# Engineering an antibody Fv against a MarR family regulator

The target is a MarR family transcriptional regulator from unclassified Hyphomicrobiales, possibly a single domain of it: MEISDQERGILARIGSSYSIATWWIAQDCGFGGNSAKARNALRKLERRGFTEGVAASRSGRVFWWRLTQAGRAALVGGGDAAP

The starting Fv, numbered sequentially along each chain: VH: QVQLVQSGAEVKKPGASVKVSCKASGYTITSYFMSWVRQAPGQGLEWMGVIARNGNTHYAQKLQGRVTMTTDTSTSTAYMELRSLRSDDTAVYYCARHYGRGMDVWGQGTTVTVSS VL: DIQMTQSPSSLSASVGDRVTITCRASEDIGFFLSWYQQKPGKAPKLLIYAADTLQTGVPSRFSGSGSGTDFTLTISSLQPEDFATYYCQQNVTPPTFGQGTKLEIK

The predicted pose of the binder on its target:
């Protein structure tokens, strides 16, 4: 599946972290600090199977994200070496 | 090895500005967030703000309008400038590499004393 | 802003004691909590991130637990070098620190 340069940047930021909160993605990756825009982009990637939103508590709010196996593969497929 | 080395201690008068440098080595400075944290004598840690990998900044509300954070990638150096200094800005100022989940590498601290 | 409240503000303990420090967030922060150790005159040092994960090089006597709003740092057998101030910090929104807990060794 094709991913945009912005989407690749988002996956790379998640992949270089253990897990990362939406607020941090919003400060990076071209969102200008707008958490709603960052969340929307992350949800699109989630629907495509590249990211997973992790609920922080029983509130159901998603505060952070990690890569799926497909998301990690999409990064490596565009890069030099596999893990 | 990853290091952050800060500029030396400063003594300033109220109303002046201070600019603290933080030189990164052992990694590419634009690969991480850089946070600045200060600590007044005998007090706890206070987060001042962050500069993102792309240069975007977010400052603590109480410091808005008085602080500027920048990076110079050619020298691998981050800067924090605090303007219109007051006596309660007397503190040790730290830079810290921030990975979104924690501040894993810290500079040694820069003491700034604001006195009349 | 999410406020972080630590308890106690200070405590004294003997070498070999089990020590517990708590941290409470004003809102649900999931497991995005870090613990730092600061010795006098030194920069803080990251001990634990993601509530329970030890940073590389941190002794196994340190452990963290909790999620949501209530978090605990435990030192299972206190050592002389553990004299320090400990801070919790949330990492979900603009970071905020707890006020600190000063640990004194008797």
């Amino acid at each position: 599946m094709e991913i945009s340069d912005q989407e690749r940047g988002i996956l790379a930021r998640i992949g270089s972290s253990y897990s990362i909160a939406t607020w941090w993605i919003a400060q990076d990756c071209g969102f200008g600090g707008n958490s709603a825009k960052a969340r929307n982009a992350l949800r699109k990637l989630e629907r495509r199977g590249f990211t997973e939103g992790v609920a922080a508590s029983r509130s159901g709010r998603v505060f952070w994200w990690r890569l799926t196996q497909a998301g990690r593969a999409a990064l490596v497929g565009g890069g030099d070496a596999a893990p | 090895q990853v290091q952050l080395v800060q500029s030396g201690a400063e003594v300033k008068k109220p109303g002046a500005s201070v600019k603290v440098s933080c030189k990164a080595s052992g990694y590419t400075i634009t690969s991480y967030f850089m946070s600045w944290v200060r600590q007044a004598p005998g007090q706890g840690l206070e987060w001042m703000g962050v500069i993102a990998r792309n240069g975007n900044t977010h400052y603590a509300q109480k410091l808005q309008g008085r602080v500027t954070m920048t990076t110079d990638t050619s020298t691998s150096t981050a800067y924090m400038e605090l303007r219109s200094l007051r006596s309660d800005d007397t503190a040790v100022y730290y830079c810290a590499r921030h990975y979104g989940r924690g501040m894993d590498v810290w500079g040694q601290g820069t003491t700034v004393t604001v006195s009349s | 802003d999410i406020q972080m409240t630590q308890s106690p503000s200070s405590l004294s303990a003997s070498v070999g004691d089990r020590v517990t420090i708590t941290c409470r967030a004003s809102e649900d922060i999931g497991f995005f909590l870090s613990w730092y150790q600061q010795k006098p005159g030194k920069a803080p040092k990251l001990l634990i991130y993601a509530a329970d994960t030890l940073q590389t090089g941190v002794p196994s006597r340190f452990s963290g637990s909790g999620s949501g709003t209530d978090f605990t740092l435990t030192i299972s057998s206190l050592q002389p070098e553990d004299f320090a101030t400990y801070y919790c910090q949330q990492n979900v929104t603009p970071p905020t620190f707890g006020q600190g807990t000063k640990l004194e060794i008797k």

All structures and effects on binding described here are computed predictions, not measurements.

## The light-chain loops and their heavy-chain partners

The first variant changes light aspartate 28 to serine and light phenylalanine 32 to proline. Asp28 hydrogen-bonds to target Ser57 and touches Phe63, while Phe32 covers target Ser19, Ile20, Ala21 and Trp64. Computed binding is about unchanged, so the starting design remains the baseline. Light Pro32 keeps only the Trp64 contact, a loss perhaps offset by a hydrogen bond from light Ser28 to the target Ala56 backbone.

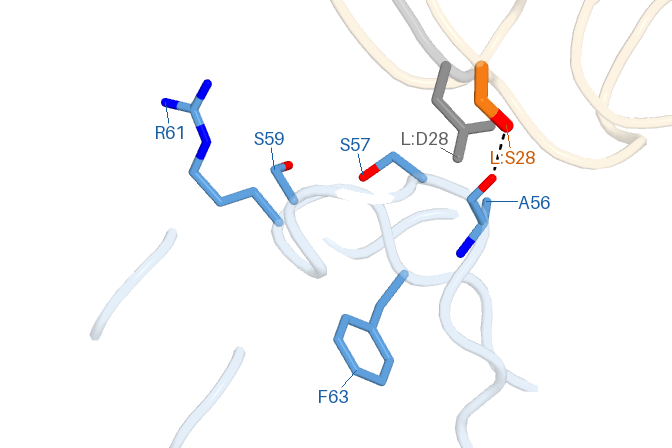
Light aspartate 28 to serine, with the old side chain gray, the new one orange, and target residues including Ala56, Ser57 and Phe63 blue. In every panel, a dashed line is a polar contact in that particular model; the text counts only contacts that most of the models share.

Next come heavy arginine 101 to serine, light glycine 30 to tyrosine and light phenylalanine 32 to valine. Arg101 grazes target Ser17, Tyr18 and Ser19, and Gly30 grazes target Ala56 and Trp64. This variant is expected to be a far weaker binder. No reliable complex is predicted, and no single swap can be blamed.

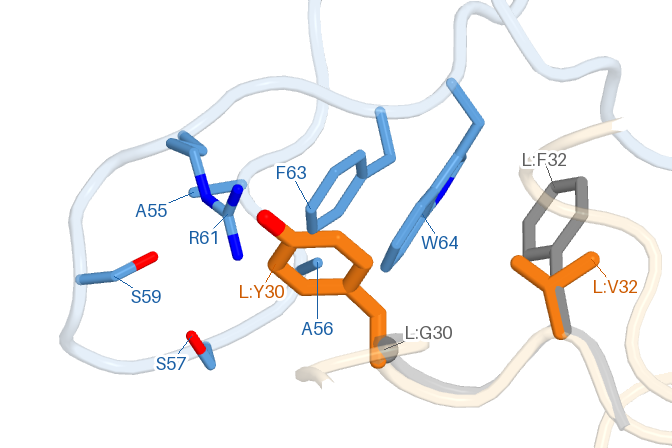
Light glycine 30 to tyrosine and phenylalanine 32 to valine, overlaid on the baseline pose near target Ala56 and Trp64.

Another variant combines heavy phenylalanine 33 to valine, heavy arginine 53 to glutamate and light proline 94 to tyrosine. Phe33 rests against target Trp24 and Asp28, Arg53 forms a salt bridge with that aspartate, and Pro94 meets target Trp23. Computed binding goes down sharply. The binding mode is uncertain, but a lost aromatic ring and a negative charge facing target Asp28 are plausible causes.

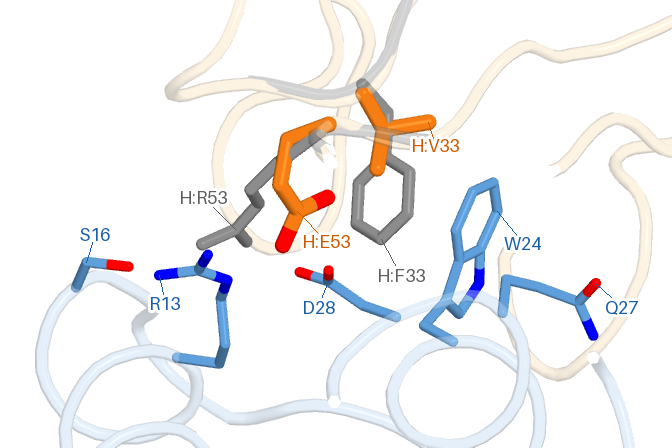
Heavy arginine 53 to glutamate and phenylalanine 33 to valine, overlaid on the baseline pose near target Arg13, Trp24 and Asp28.

Heavy phenylalanine 33 to tryptophan is then paired with light phenylalanine 32 to arginine and light threonine 93 to asparagine. Both phenylalanines lie against target tryptophans, whereas Thr93 only brushes target Trp23 and Trp24. The combination is expected to reduce affinity greatly. Without a dependable structure, crowding at heavy 33 and charge in a nonpolar patch at light 32 remain guesses.

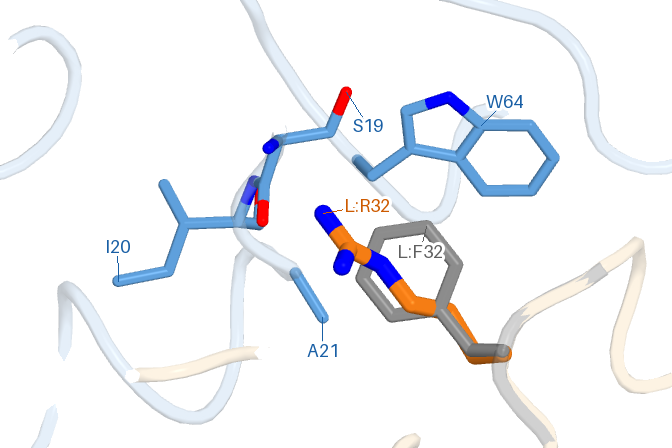
Light phenylalanine 32 to arginine, overlaid on the baseline pose near target Ile20, Ala21 and Trp64.

## Heavy CDR3 and CDR1

Three adjacent heavy residues change together: tyrosine 99 to phenylalanine, glycine 100 to methionine and arginine 101 to tryptophan. Tyr99 hydrogen-bonds to target Ser16 and Ser17, the Gly100 backbone bonds to target Trp24, and Arg101 makes only glancing contact. Computed binding goes down steeply. The Fv finds no convincing placement, possibly because the loop cannot accommodate so much bulk.

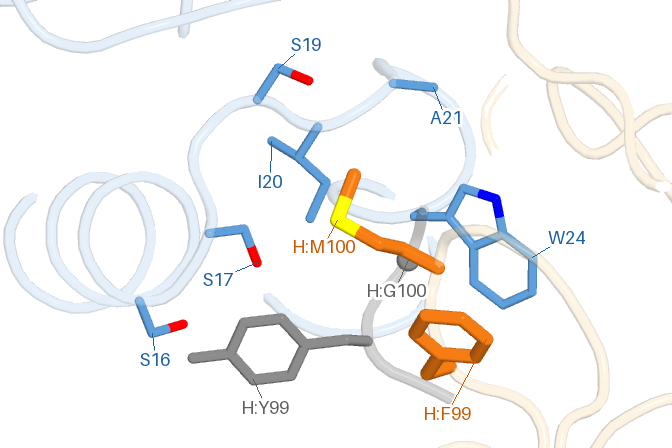
Heavy glycine 100 to methionine and tyrosine 99 to phenylalanine, near target Ser16, Ser17 and Trp24.

Heavy arginine 101 to tryptophan returns with heavy phenylalanine 33 to tyrosine, which adds a hydroxyl to the ring touching target Trp24 and Asp28. The result is expected to be a much weaker binder, with no trustworthy pose. Trp101 is shared with the previous variant, making it a suspect.

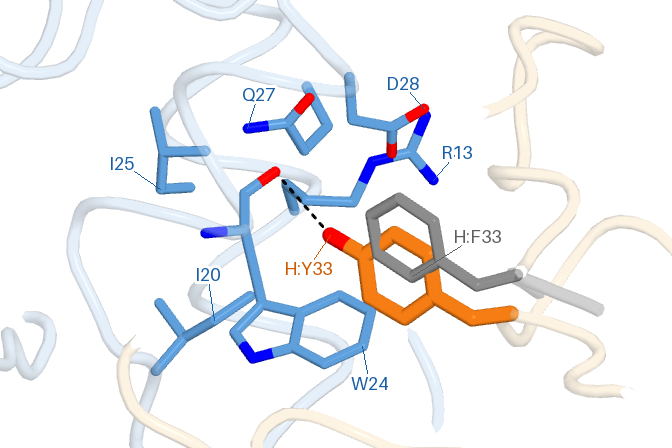
Heavy phenylalanine 33 to tyrosine, near target Trp24 and Asp28.

## The CDR3 loops around target Trp23 and Trp24

A single swap, light proline 94 to glutamine, alters a residue lying against target Trp23. It is expected to enhance affinity and enters the baseline. Gln94 keeps that contact and light Thr93 joins it, although heavy Gly100 loses its bond to target Trp24. Removing proline's constraint may let the loop settle against Trp23.

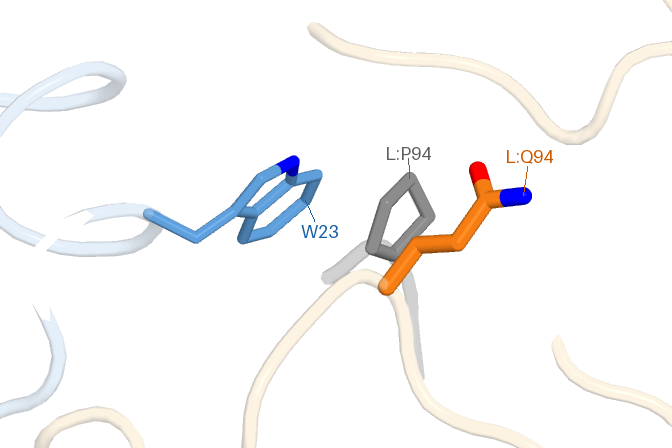
Light proline 94 to glutamine, beside target Trp23.

The next swaps are heavy tyrosine 99 to leucine, light valine 92 to isoleucine and light proline 95 to valine. In this baseline Tyr99 only skims target Ser16, Ser17 and Ile20, while Val92 touches target Val62 and Pro95 touches target Trp24. Computed binding goes up, and all three are carried forward. The Leu99 backbone hydrogen-bonds to target Ser17, and both light residues keep their partners. Nonpolar fit may improve, but the credit cannot be divided.

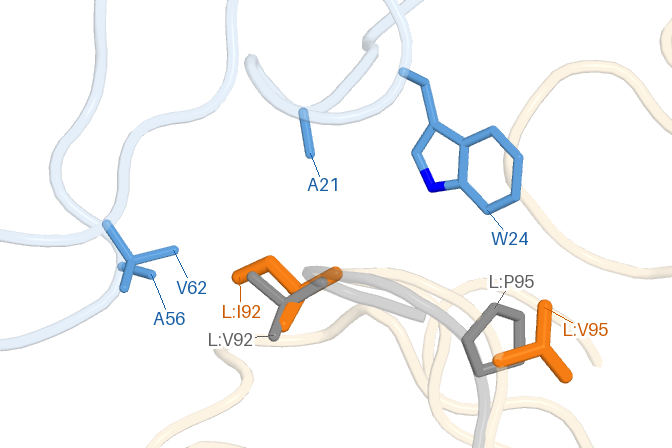
Light valine 92 to isoleucine and proline 95 to valine, near target Trp24 and Val62.

Heavy arginine 101 to histidine follows, with light glycine 30 to leucine and light valine 95 to threonine. Arg101 lies at the edge of target Ser17 and Tyr18, Gly30 brushes target Ala56, and Val95 presses against target Trp24. This is expected to reduce affinity severely. No clear pose emerges to separate the effects, though a hydroxyl at light 95 may suit the tryptophan ring poorly.

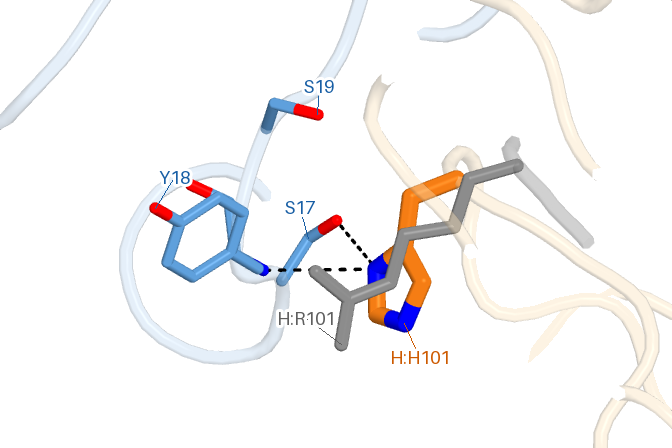
Heavy arginine 101 to histidine, near target Ser17, Tyr18 and Ser19.

## The heavy chain from target Ser17 to Asp28

Heavy phenylalanine 33 to tyrosine now appears alone, at the contact with target Trp24 and Asp28. Computed binding holds about level, and the baseline stays. Tyr33 reaches target Ile20 and hydrogen-bonds to the Trp24 backbone, but heavy Asn54 loses its hold on target Asp28, so gains and losses may cancel. This points to heavy Trp101 as the problem in the earlier pair, although the baseline has since changed.

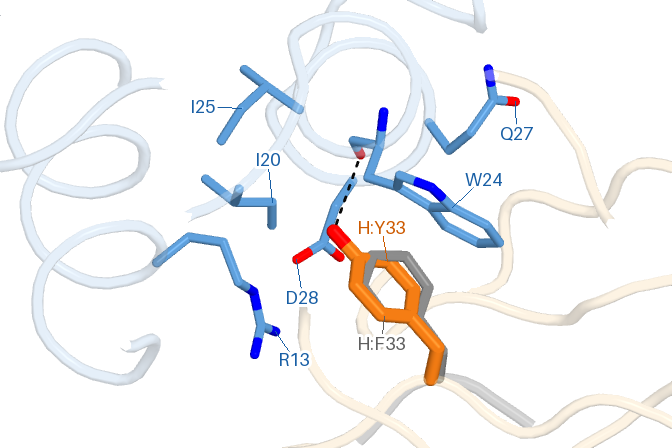
Heavy phenylalanine 33 to tyrosine, among target Ile20, Trp24 and Asp28.

Heavy glycine 100 to proline replaces a residue that now scarcely reaches target Trp24. The variant is expected to be a far weaker binder. Pro100 gains contact with target Ile20, while heavy Ala52 leaves target Gln27 and heavy Asn54 loses its backbone bond to target Asp28. The loop may need glycine's small size or backbone freedom.

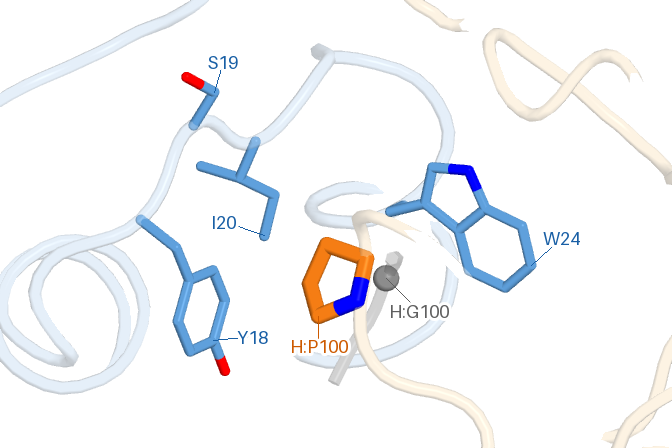
Heavy glycine 100 to proline, near target Ile20 and Trp24.

Heavy arginine 101 to leucine comes with light aspartate 28 to asparagine. Arg101 grazes target Ser17 and Tyr18, and light Asp28 rests on target Ser57. Computed binding goes down a long way. Leu101 makes little contact, and Asn28 hydrogen-bonds to the target Ala56 backbone. These contacts do not explain the drop, but every variant lacking heavy Arg101 fares badly, suggesting a role in loop shape or charge.

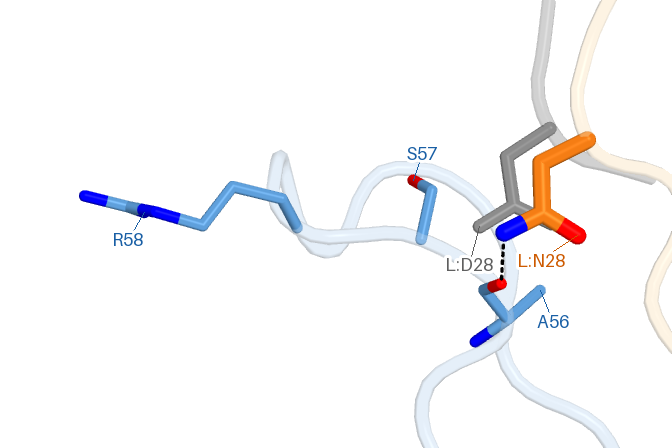
Light aspartate 28 to asparagine, near target Ala56, Ser57 and Arg58.

## Light CDR3

Light asparagine 91 to isoleucine accompanies light isoleucine 92 to leucine. Asn91 touches target Trp24 and bonds to it through its own backbone, while Ile92 meets target Val62. The pair is expected to enhance affinity and joins the baseline. Those contacts persist, and new hydrogen bonds link heavy Ser31 to target Arg13 and heavy Arg101 to the target Ser17 backbone, while some heavy CDR2 contacts disappear. A less polar neighbor may suit Trp24, though neither swap is tested alone.

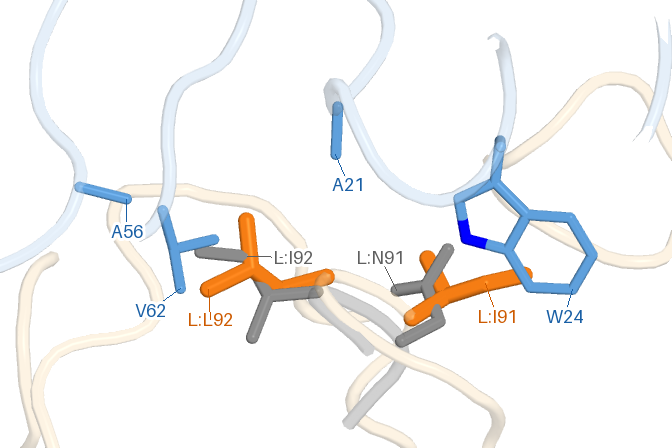
Light asparagine 91 to isoleucine and isoleucine 92 to leucine, near target Trp24 and Val62.

Light glutamine 94 to proline puts the original residue back against target Trp23. Computed binding goes down, so Gln94 stays. Proline still touches the ring, but light Thr93 no longer does, supporting the idea that position 94 acts by placing its neighbor.

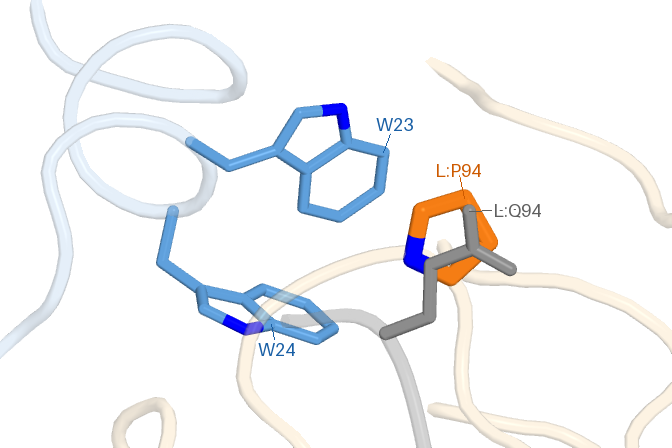
Light glutamine 94 to proline, beside target Trp23 and Trp24.

## The rim and center of the site

Light aspartate 28 to glutamine removes a charge from the residue touching target Ser57. Predicted affinity is essentially the same, and the swap is not kept. Gln28 merely brushes target Ala56, so the Ser57 contact seems dispensable.

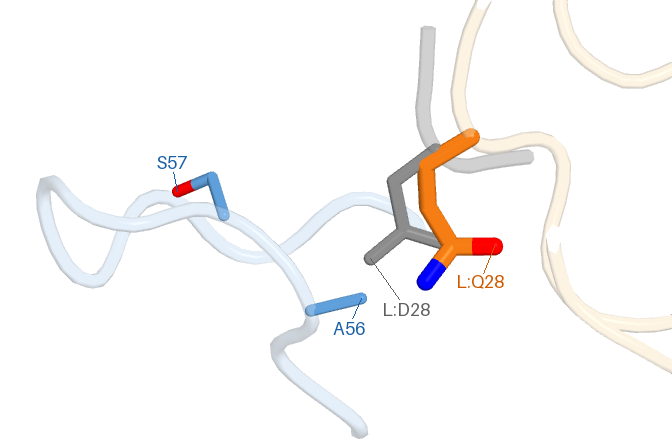
Light aspartate 28 to glutamine, near target Ala56 and Ser57.

Heavy asparagine 56 to leucine replaces an amide that touches target Gly32 and hydrogen-bonds to both the backbone and side chain of target Gln27. This variant is expected to be a weaker binder. Leu56 touches the same residues but cannot make those bonds, which probably accounts for the loss.

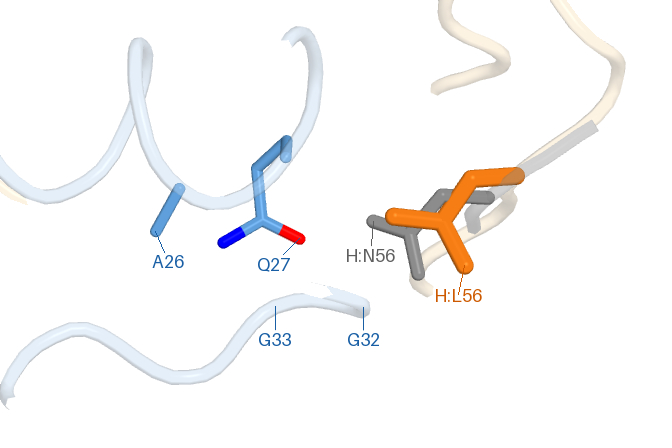
Heavy asparagine 56 to leucine, near target Gln27 and Gly32.

Light threonine 93 to methionine lengthens a side chain resting on target Trp23. Computed binding hardly moves, and the baseline keeps threonine. Met93 makes the same contact, so its extra length apparently adds little.

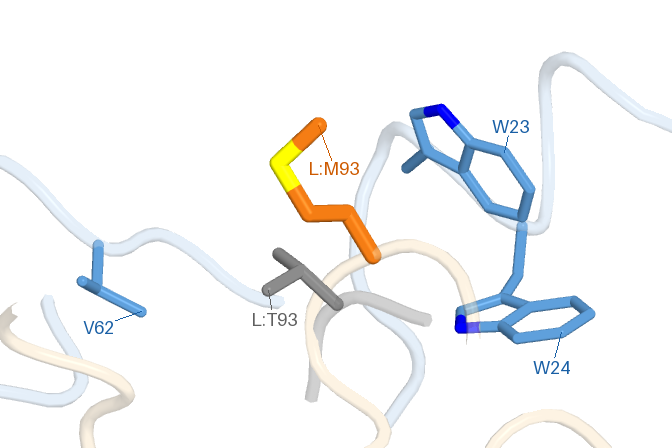
Light threonine 93 to methionine, near target Trp23, Trp24 and Val62.

A heavy-chain variant changes serine 31 to aspartate, histidine 98 to tryptophan and glycine 100 to methionine. The Ser31 backbone bonds to target Arg13, while His98 lies against target Trp24 and Gly100 skims it. These swaps are expected to reduce affinity greatly. No reliable pose results, but crowding around Trp24 would fit the other replacements of Gly100.

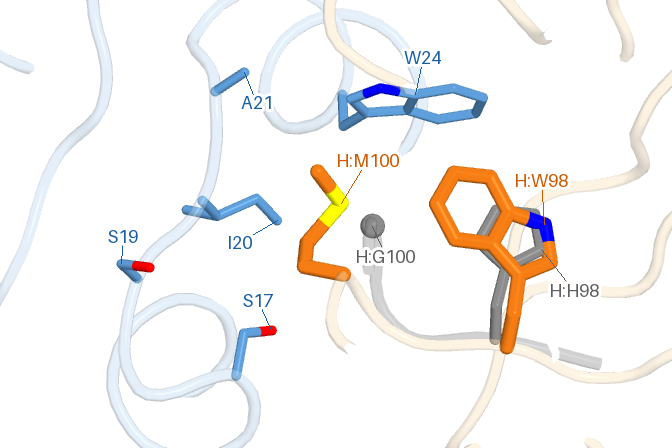
Heavy glycine 100 to methionine and histidine 98 to tryptophan, near target Ile20 and Trp24.

## What the target wants

The best design carries heavy Leu99 and light Ile91, Leu92, Gln94 and Val95. It is expected to be a far stronger binder than the starting Fv, though its modelled interface is only moderately certain.

Its sequence: VH: QVQLVQSGAEVKKPGASVKVSCKASGYTITSYFMSWVRQAPGQGLEWMGVIARNGNTHYAQKLQGRVTMTTDTSTSTAYMELRSLRSDDTAVYYCARHLGRGMDVWGQGTTVTVSS VL: DIQMTQSPSSLSASVGDRVTITCRASEDIGFFLSWYQQKPGKAPKLLIYAADTLQTGVPSRFSGSGSGTDFTLTISSLQPEDFATYYCQQILTQVTFGQGTKLEIK

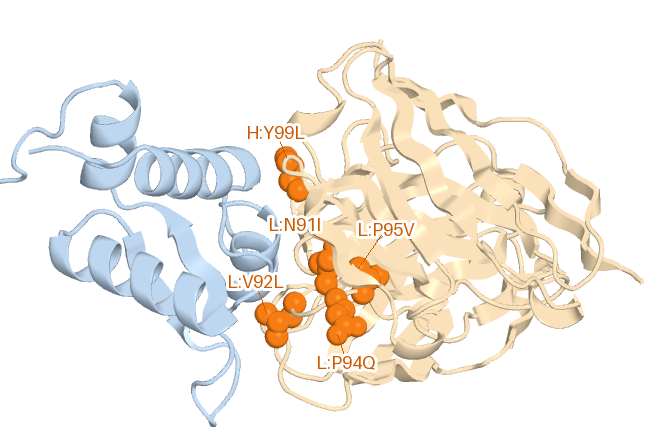
The whole final complex, with the target pale blue, the binder pale orange and side chains that differ from the start as orange spheres.

The predictions favor a largely nonpolar enclosure for target Trp24, built from heavy Phe33 (or tyrosine), Val50 and His98 with light Ile91 and Val95. Nearby, light Leu92 covers target Val62, and light Phe31 and Phe32 meet target Trp64. Target Trp23 is held by heavy His58 and light Thr93 and Gln94, and glutamine over proline at light 94 is the one gain traced to a single swap.

At the polar edge, they favor a hydrogen-bonding amide at heavy 56 for target Gln27, and probably a positive charge at heavy 53 for target Asp28. Light 28 and 93 tolerate some variation. The changes to avoid are proline at light 94, a nonpolar side chain at heavy 56, bulk or rigidity at heavy Gly100 and, judging only from combined swaps, replacement of heavy Arg101.